# Reading the interface of a minibinder against a bacterial lipoprotein

The starting design is a helical minibinder of 87 residues that rests its third and fourth helices against the target, a bacterial lipoprotein with a Yx(FWY)xxD motif. All structures and binding outcomes here come from computation, not measurement.

Target sequence: MKKLLLTSVLLASVTMTSYANTSDNASSVSQNSTQSVPVSTLNGLLTDKNGMTLYTFDKDIANSGKSVCNDECAIYWPPLFAKDNAINDGDYSVITRDDGKKQWAFKGKPLYYWIKDKKVGDTTGDGFRNIWRIVKP

Starting design: QSDEELDAKLSPEERELSMKALMEMMEKQQKVLKALEKDDPKYQELFNEFSDVPAEKYKKIKSKIMKKEALKMAQSLMQKIQEKQQQ

On binder helix 3, N48, S51 and D52 gather around target K118, while A55 and Y58 meet the target's helical residues E72, I75 and Y76. On helix 4, L71 lies against target D71 and I75, and Q75, M78, Q79 and Q82 surround target F81.

Each candidate is made from, and compared with, the best design so far, called the parent. Replacements are always in the binder, and target residues are marked as such.

## 1. Position 82

Does Q to M at position 82 weaken binding?

Result: Yes, predicted binding is far weaker, and the parent stays. Q82 hydrogen-bonds to the backbone of target P79 and F81 while resting against target L80, F81 and Y113. With methionine, no reliable bound arrangement emerges. Methionine is similar in length but lacks an amide, so those hydrogen bonds probably matter.

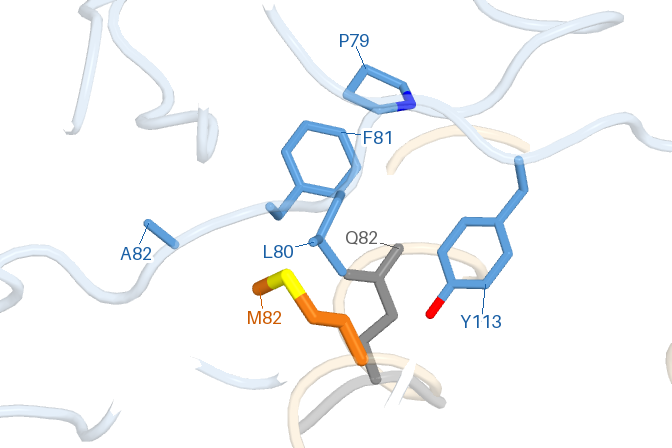
Q to M at position 82, with the old side chain gray, the new one orange, and target residues including P79, F81 and Y113 blue. Here and below, any dashes link polar atoms that lie close in one sampled model; some don't hold up in repeat predictions, and the text doesn't count them.

## 2. Positions 29 and 39

How is binding affected by Q to K at position 29 with D to L at position 39?

Result: Very negatively, in the prediction, and both are dropped. Neither Q29 in helix 2 nor D39 in a loop holds the target steadily, yet the candidate cannot be placed with confidence. The contacts do not explain this.

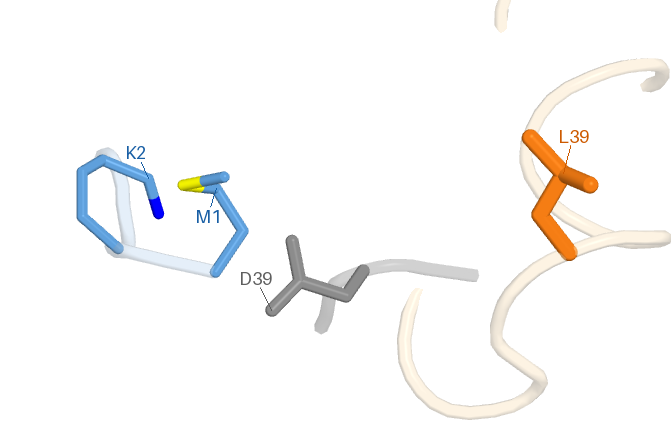
D to L at position 39, overlaid on the parent's pose near target M1 and K2.

## 3. Position 79

Can Q to L at position 79 be regarded as beneficial for engaging the target?

Result: No, it is predicted to be inconsequential, so Q79 stays. Glutamine touches target F81 and K101; leucine keeps only the former as the binder shifts. The aromatic ring seems to accept either neighbour.

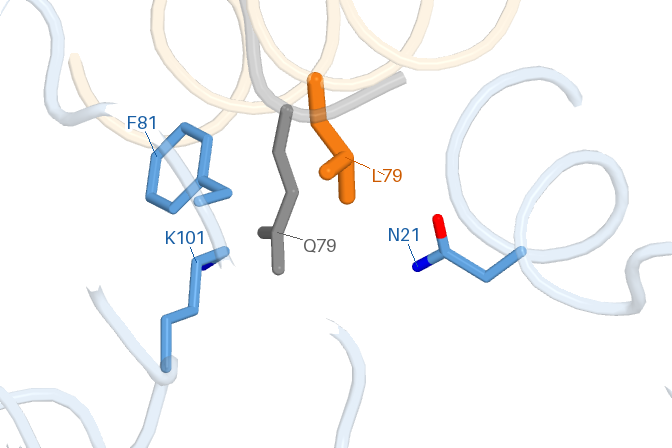
Q to L at position 79, beside target F81 and K101.

## 4. Positions 37, 51 and 82

With E to L at position 37, S to V at position 51 and Q to L at position 82, is binding stronger or weaker?

Result: Much weaker, as modelled, and the parent stands. No dependable complex is found. E37 has no lasting contact to lose, but valine cannot supply S51's hydrogen bond to target K118, nor leucine Q82's bonds to the target backbone. This echoes candidate 1, though no single replacement can be blamed.

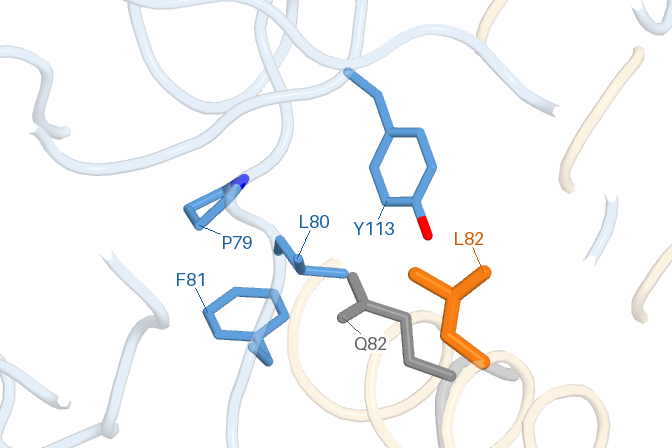
Q to L at position 82, with target P79, L80, F81 and Y113.

## 5. Positions 51 and 71

Does S to K at position 51, together with L to Y at position 71, weaken binding?

Result: No, it greatly strengthens predicted binding, and this candidate becomes the parent. K51 stays against target I115 and trades serine's hydrogen bond to target K118 for one to the backbone of target D117. Y71 meets target D71 and I75, as leucine does, and its ring and hydroxyl may better suit that partly charged, partly oily patch. The binder also shifts, and the credit cannot be divided.

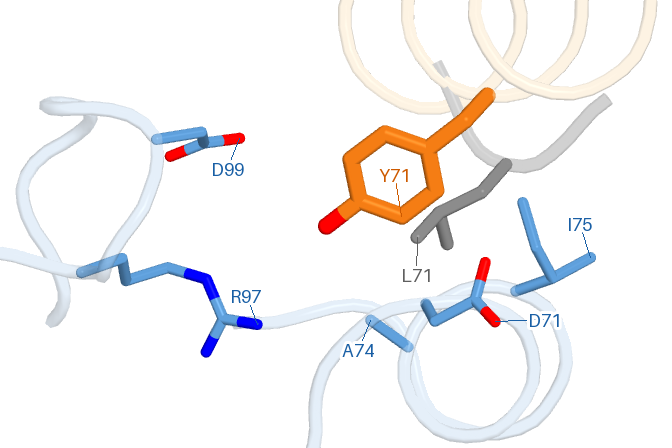
L to Y at position 71, near target D71, A74 and I75.

## 6. Positions 30 and 66

How is binding affected by Q to M at position 30 and M to I at position 66?

Result: Negatively, by the computation, so neither is kept. These sites, in helices 2 and 4, lack stable target contacts before and after, leaving the decline unexplained.

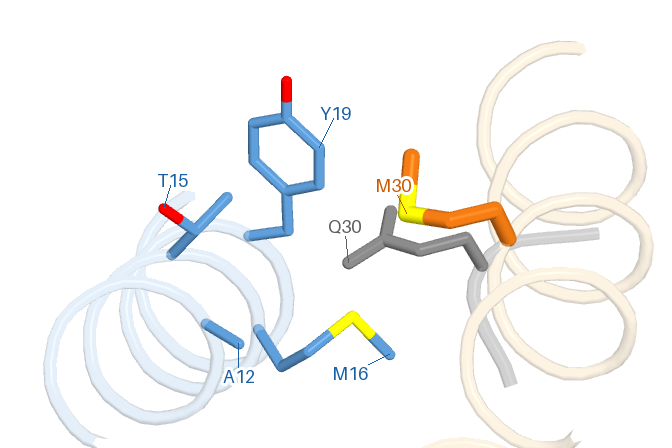
Q to M at position 30, with target T15, M16 and Y19.

## 7. Position 51

Is K to Q at position 51 beneficial for engaging the target?

Result: No, predicted binding is about the same, and K51 remains. Glutamine keeps the contact with target I115 but loses the bond to the backbone of target D117. That bond and lysine's charge therefore look dispensable.

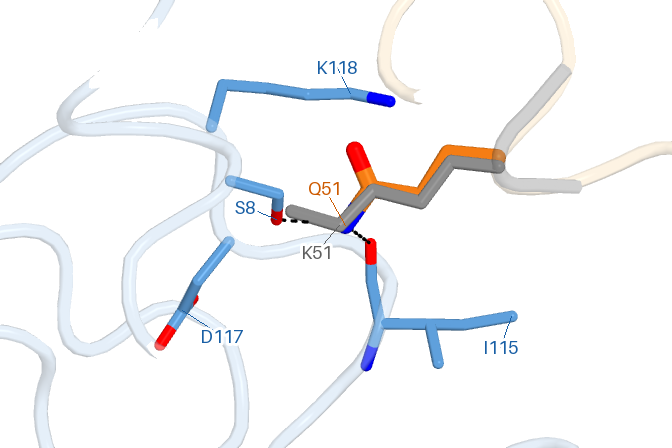
K to Q at position 51, with the parent overlaid on the new pose beside target I115, D117 and K118.

## 8. Positions 26, 79 and 87

Which word fits binding after M to R at position 26, Q to F at position 79 and Q to L at position 87: stronger or weaker?

Result: Weaker, by a wide predicted margin, and all are discarded. F79 lies against target F81 and K101 but cannot hydrogen-bond to that lysine as the parent's Q79 does. Position 26 still has no regular partner, and the terminal L87 newly grazes target K83. Since leucine is tolerated at 79 in candidate 3, the ring's bulk or the other replacements may matter more than the lost bond.

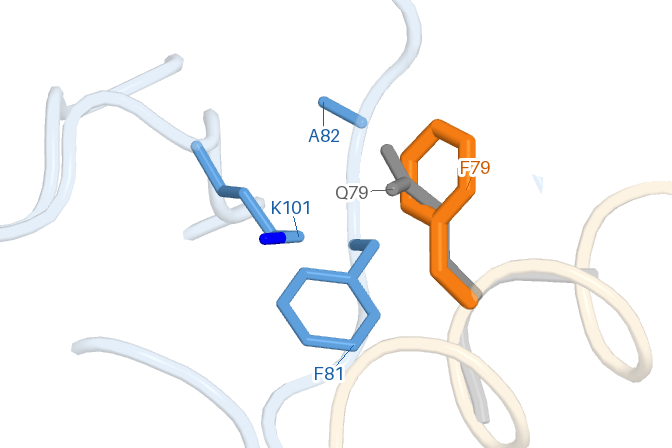
Q to F at position 79, with target F81, A82 and K101.

## 9. Positions 19, 37 and 51

Do M to H at position 19, E to F at position 37 and K to T at position 51 weaken binding?

Result: Yes, severely in the model, so the parent is retained. The candidate finds no trustworthy placement. Of the original residues, only K51 steadily engages the target, at I115 and D117. Threonine branches close to the backbone and may unsettle helix 3, but the two helix 2 replacements could equally be responsible.

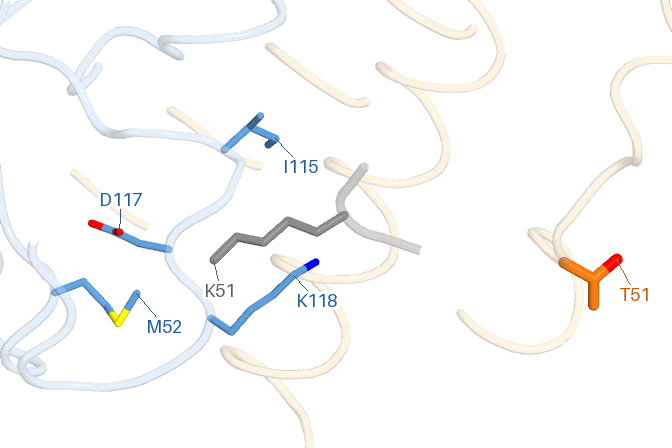
K to T at position 51, overlaid on the parent's pose near target I115, D117 and K118.

## 10. Positions 48, 51 and 55

How does binding respond to N to Y at position 48, K to F at position 51 and A to L at position 55?

Result: Negatively, as predicted, and none carries forward. Y48 loses asparagine's hydrogen bonds with target K118 and only brushes that area. F51 keeps target I115 but loses the bond to target D117, while L55 touches target I75 as well as Y76. The charged target loop may be a poor match for so much added hydrophobic bulk.

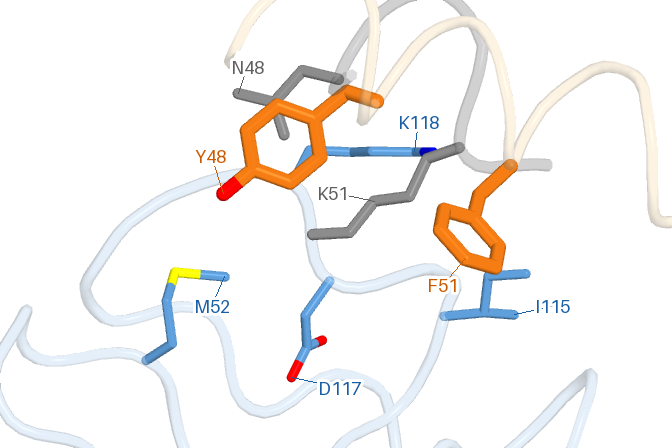
N to Y at position 48 and K to F at position 51, with target M52, I115, D117 and K118.

## 11. Position 83

Can E to A at position 83 be considered beneficial?

Result: No, it is computed to be detrimental, and E83 stays. Neither side chain at this helix 4 site has a persistent target contact. The binder shifts and the backbone of A55 gains a hydrogen bond to target Y76, so the contacts give no clear reason for the loss.

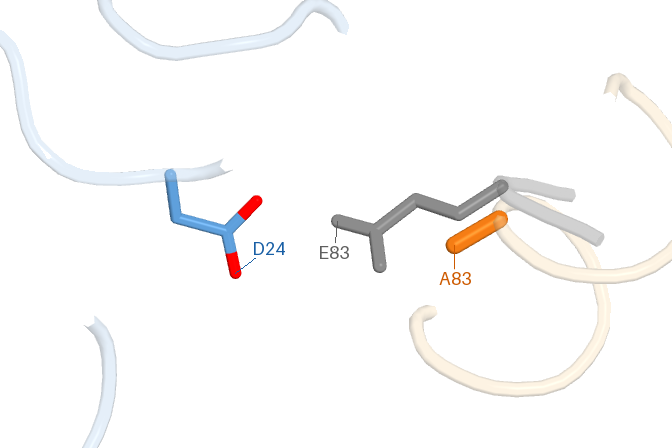
E to A at position 83, with target D24.

## 12. Position 48

Is binding stronger or weaker with N to T at position 48?

Result: Far weaker in the prediction, leaving the parent in place. N48 hydrogen-bonds with target K118, through both its own backbone and the target's; with threonine, the binder's placement is uncertain. A side chain branched so near the backbone may fit this part of helix 3 poorly.

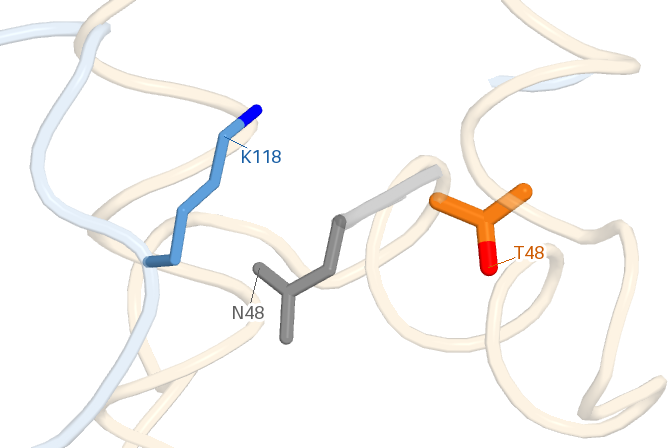
N to T at position 48, overlaid on the parent's pose beside target K118.

## 13. Positions 48, 59 and 81

Do N to Q at position 48, K to S at position 59 and I to V at position 81 weaken binding?

Result: No, they strengthen modelled binding, making this the new parent. Q48 only skims target D117 and K118, so asparagine's hydrogen bonds appear not to be essential. Position 59 keeps a faint touch on target E72 and loses one on target Y76, while position 81 remains without a steady partner. The binder shifts, bringing Y71 against target A74 and Q75 against target K101. That may help, but no replacement is tested alone.

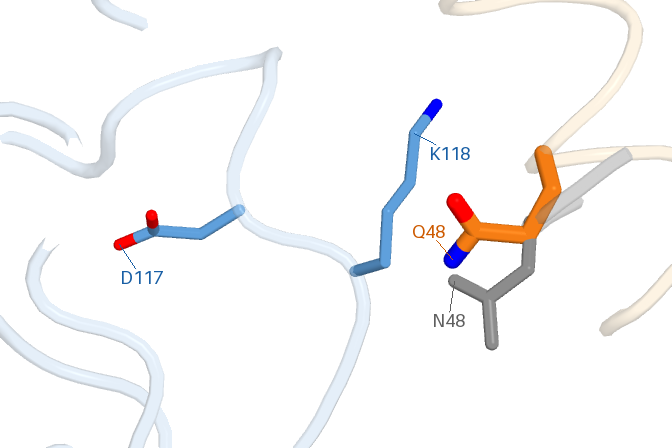
N to Q at position 48, with target D117 and K118.

## 14. Positions 56 and 78

How is binding affected by E to A at position 56 and M to Y at position 78?

Result: Negatively, according to the model, and the parent holds. Position 56 has no consistent contact either way. Y78 retains methionine's contact with target P78, reaches target I75 and hydrogen-bonds to its backbone. However, Y58 leaves target E72, and Y71 and Q75 change partners. Accommodating the ring may cost more than its new bond repays.

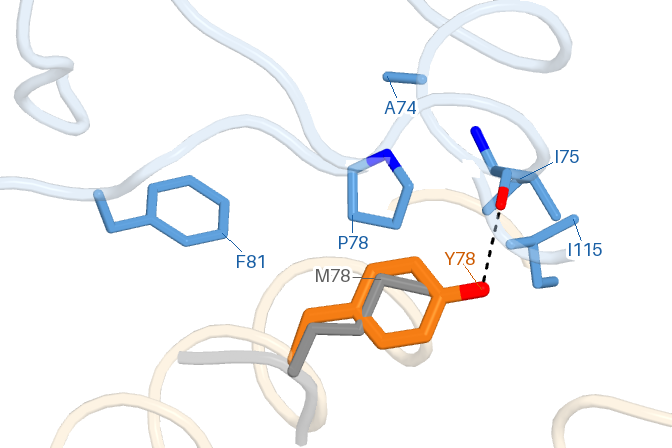
M to Y at position 78, near target I75, P78 and F81.

## 15. Position 52

Does D to T at position 52 benefit engagement of the target?

Result: No, it harms predicted binding, so D52 is kept. Aspartate forms a salt bridge with target K118, whereas neutral threonine makes no lasting contact. Losing the charge pair is the likely cause, although contacts also change at Y58, Y71 and Q75.

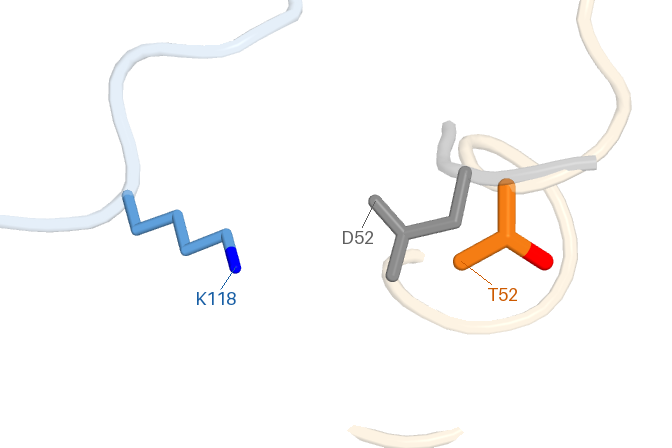
D to T at position 52, with target K118.

## 16. Position 54

Which describes binding with P to I at position 54: stronger or weaker?

Result: Stronger, as computed, and the replacement is kept. Proline has no steady contact, and isoleucine only grazes target I75. The binder resettles: Q48 meets target K118, A55 moves from target Y76 to I115, and K67 forms a salt bridge with target E72, while Y71 and Q75 lose the contacts gained in candidate 13. Proline lacks the backbone NH that helices use for hydrogen bonding, so removing it may let helix 3 sit better.

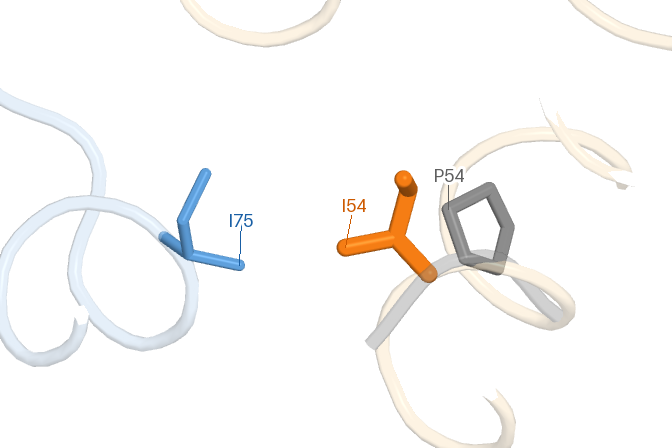
P to I at position 54, with the parent overlaid on the new pose near target I75.

## What this target wants

Candidate 16 is the best overall, with a confidently modelled interface and far better predicted binding than the start. It carries Q48, K51, I54, S59, Y71 and V81.

Final design: QSDEELDAKLSPEERELSMKALMEMMEKQQKVLKALEKDDPKYQELFQEFKDVIAEKYSKIKSKIMKKEAYKMAQSLMQKVQEKQQQ

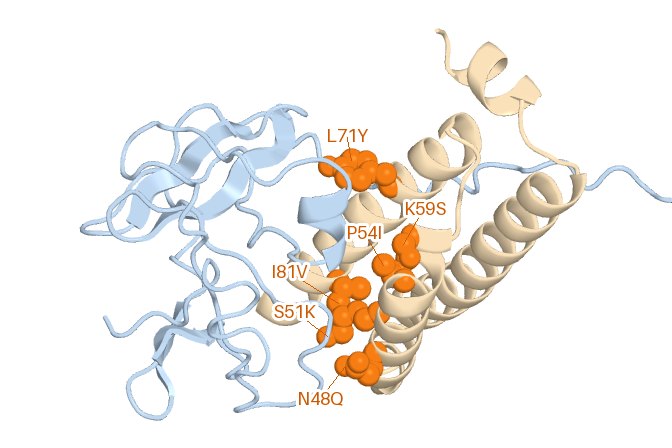
The whole final complex, with the target pale blue, the binder pale orange and side chains that differ from the start as orange spheres.

On helix 4, the predictions favor glutamine at 82, whose amide can bond to the backbone of target P79 and F81. Nearby, flexible M78 covers target P78, and position 79 accepts glutamine or leucine against target F81. Aromatic Y58 and Y71 both lie on target I75, with K67 pairing with target E72, although Y71's benefit is seen only together with K51.

On helix 3, they favor a negative charge at 52 facing target K118, an amide side chain at 48, lysine or glutamine at 51 against target I115, and isoleucine over proline at 54.

They disfavor hydrophobic residues at 82 and threonine at 48 or 52. Aromatic rings at 48, 51, 78 and 79, and valine or threonine at 51, also deserve caution, though these appear only alongside other replacements. Even positions without steady target contacts, such as E83, should not be assumed free to change.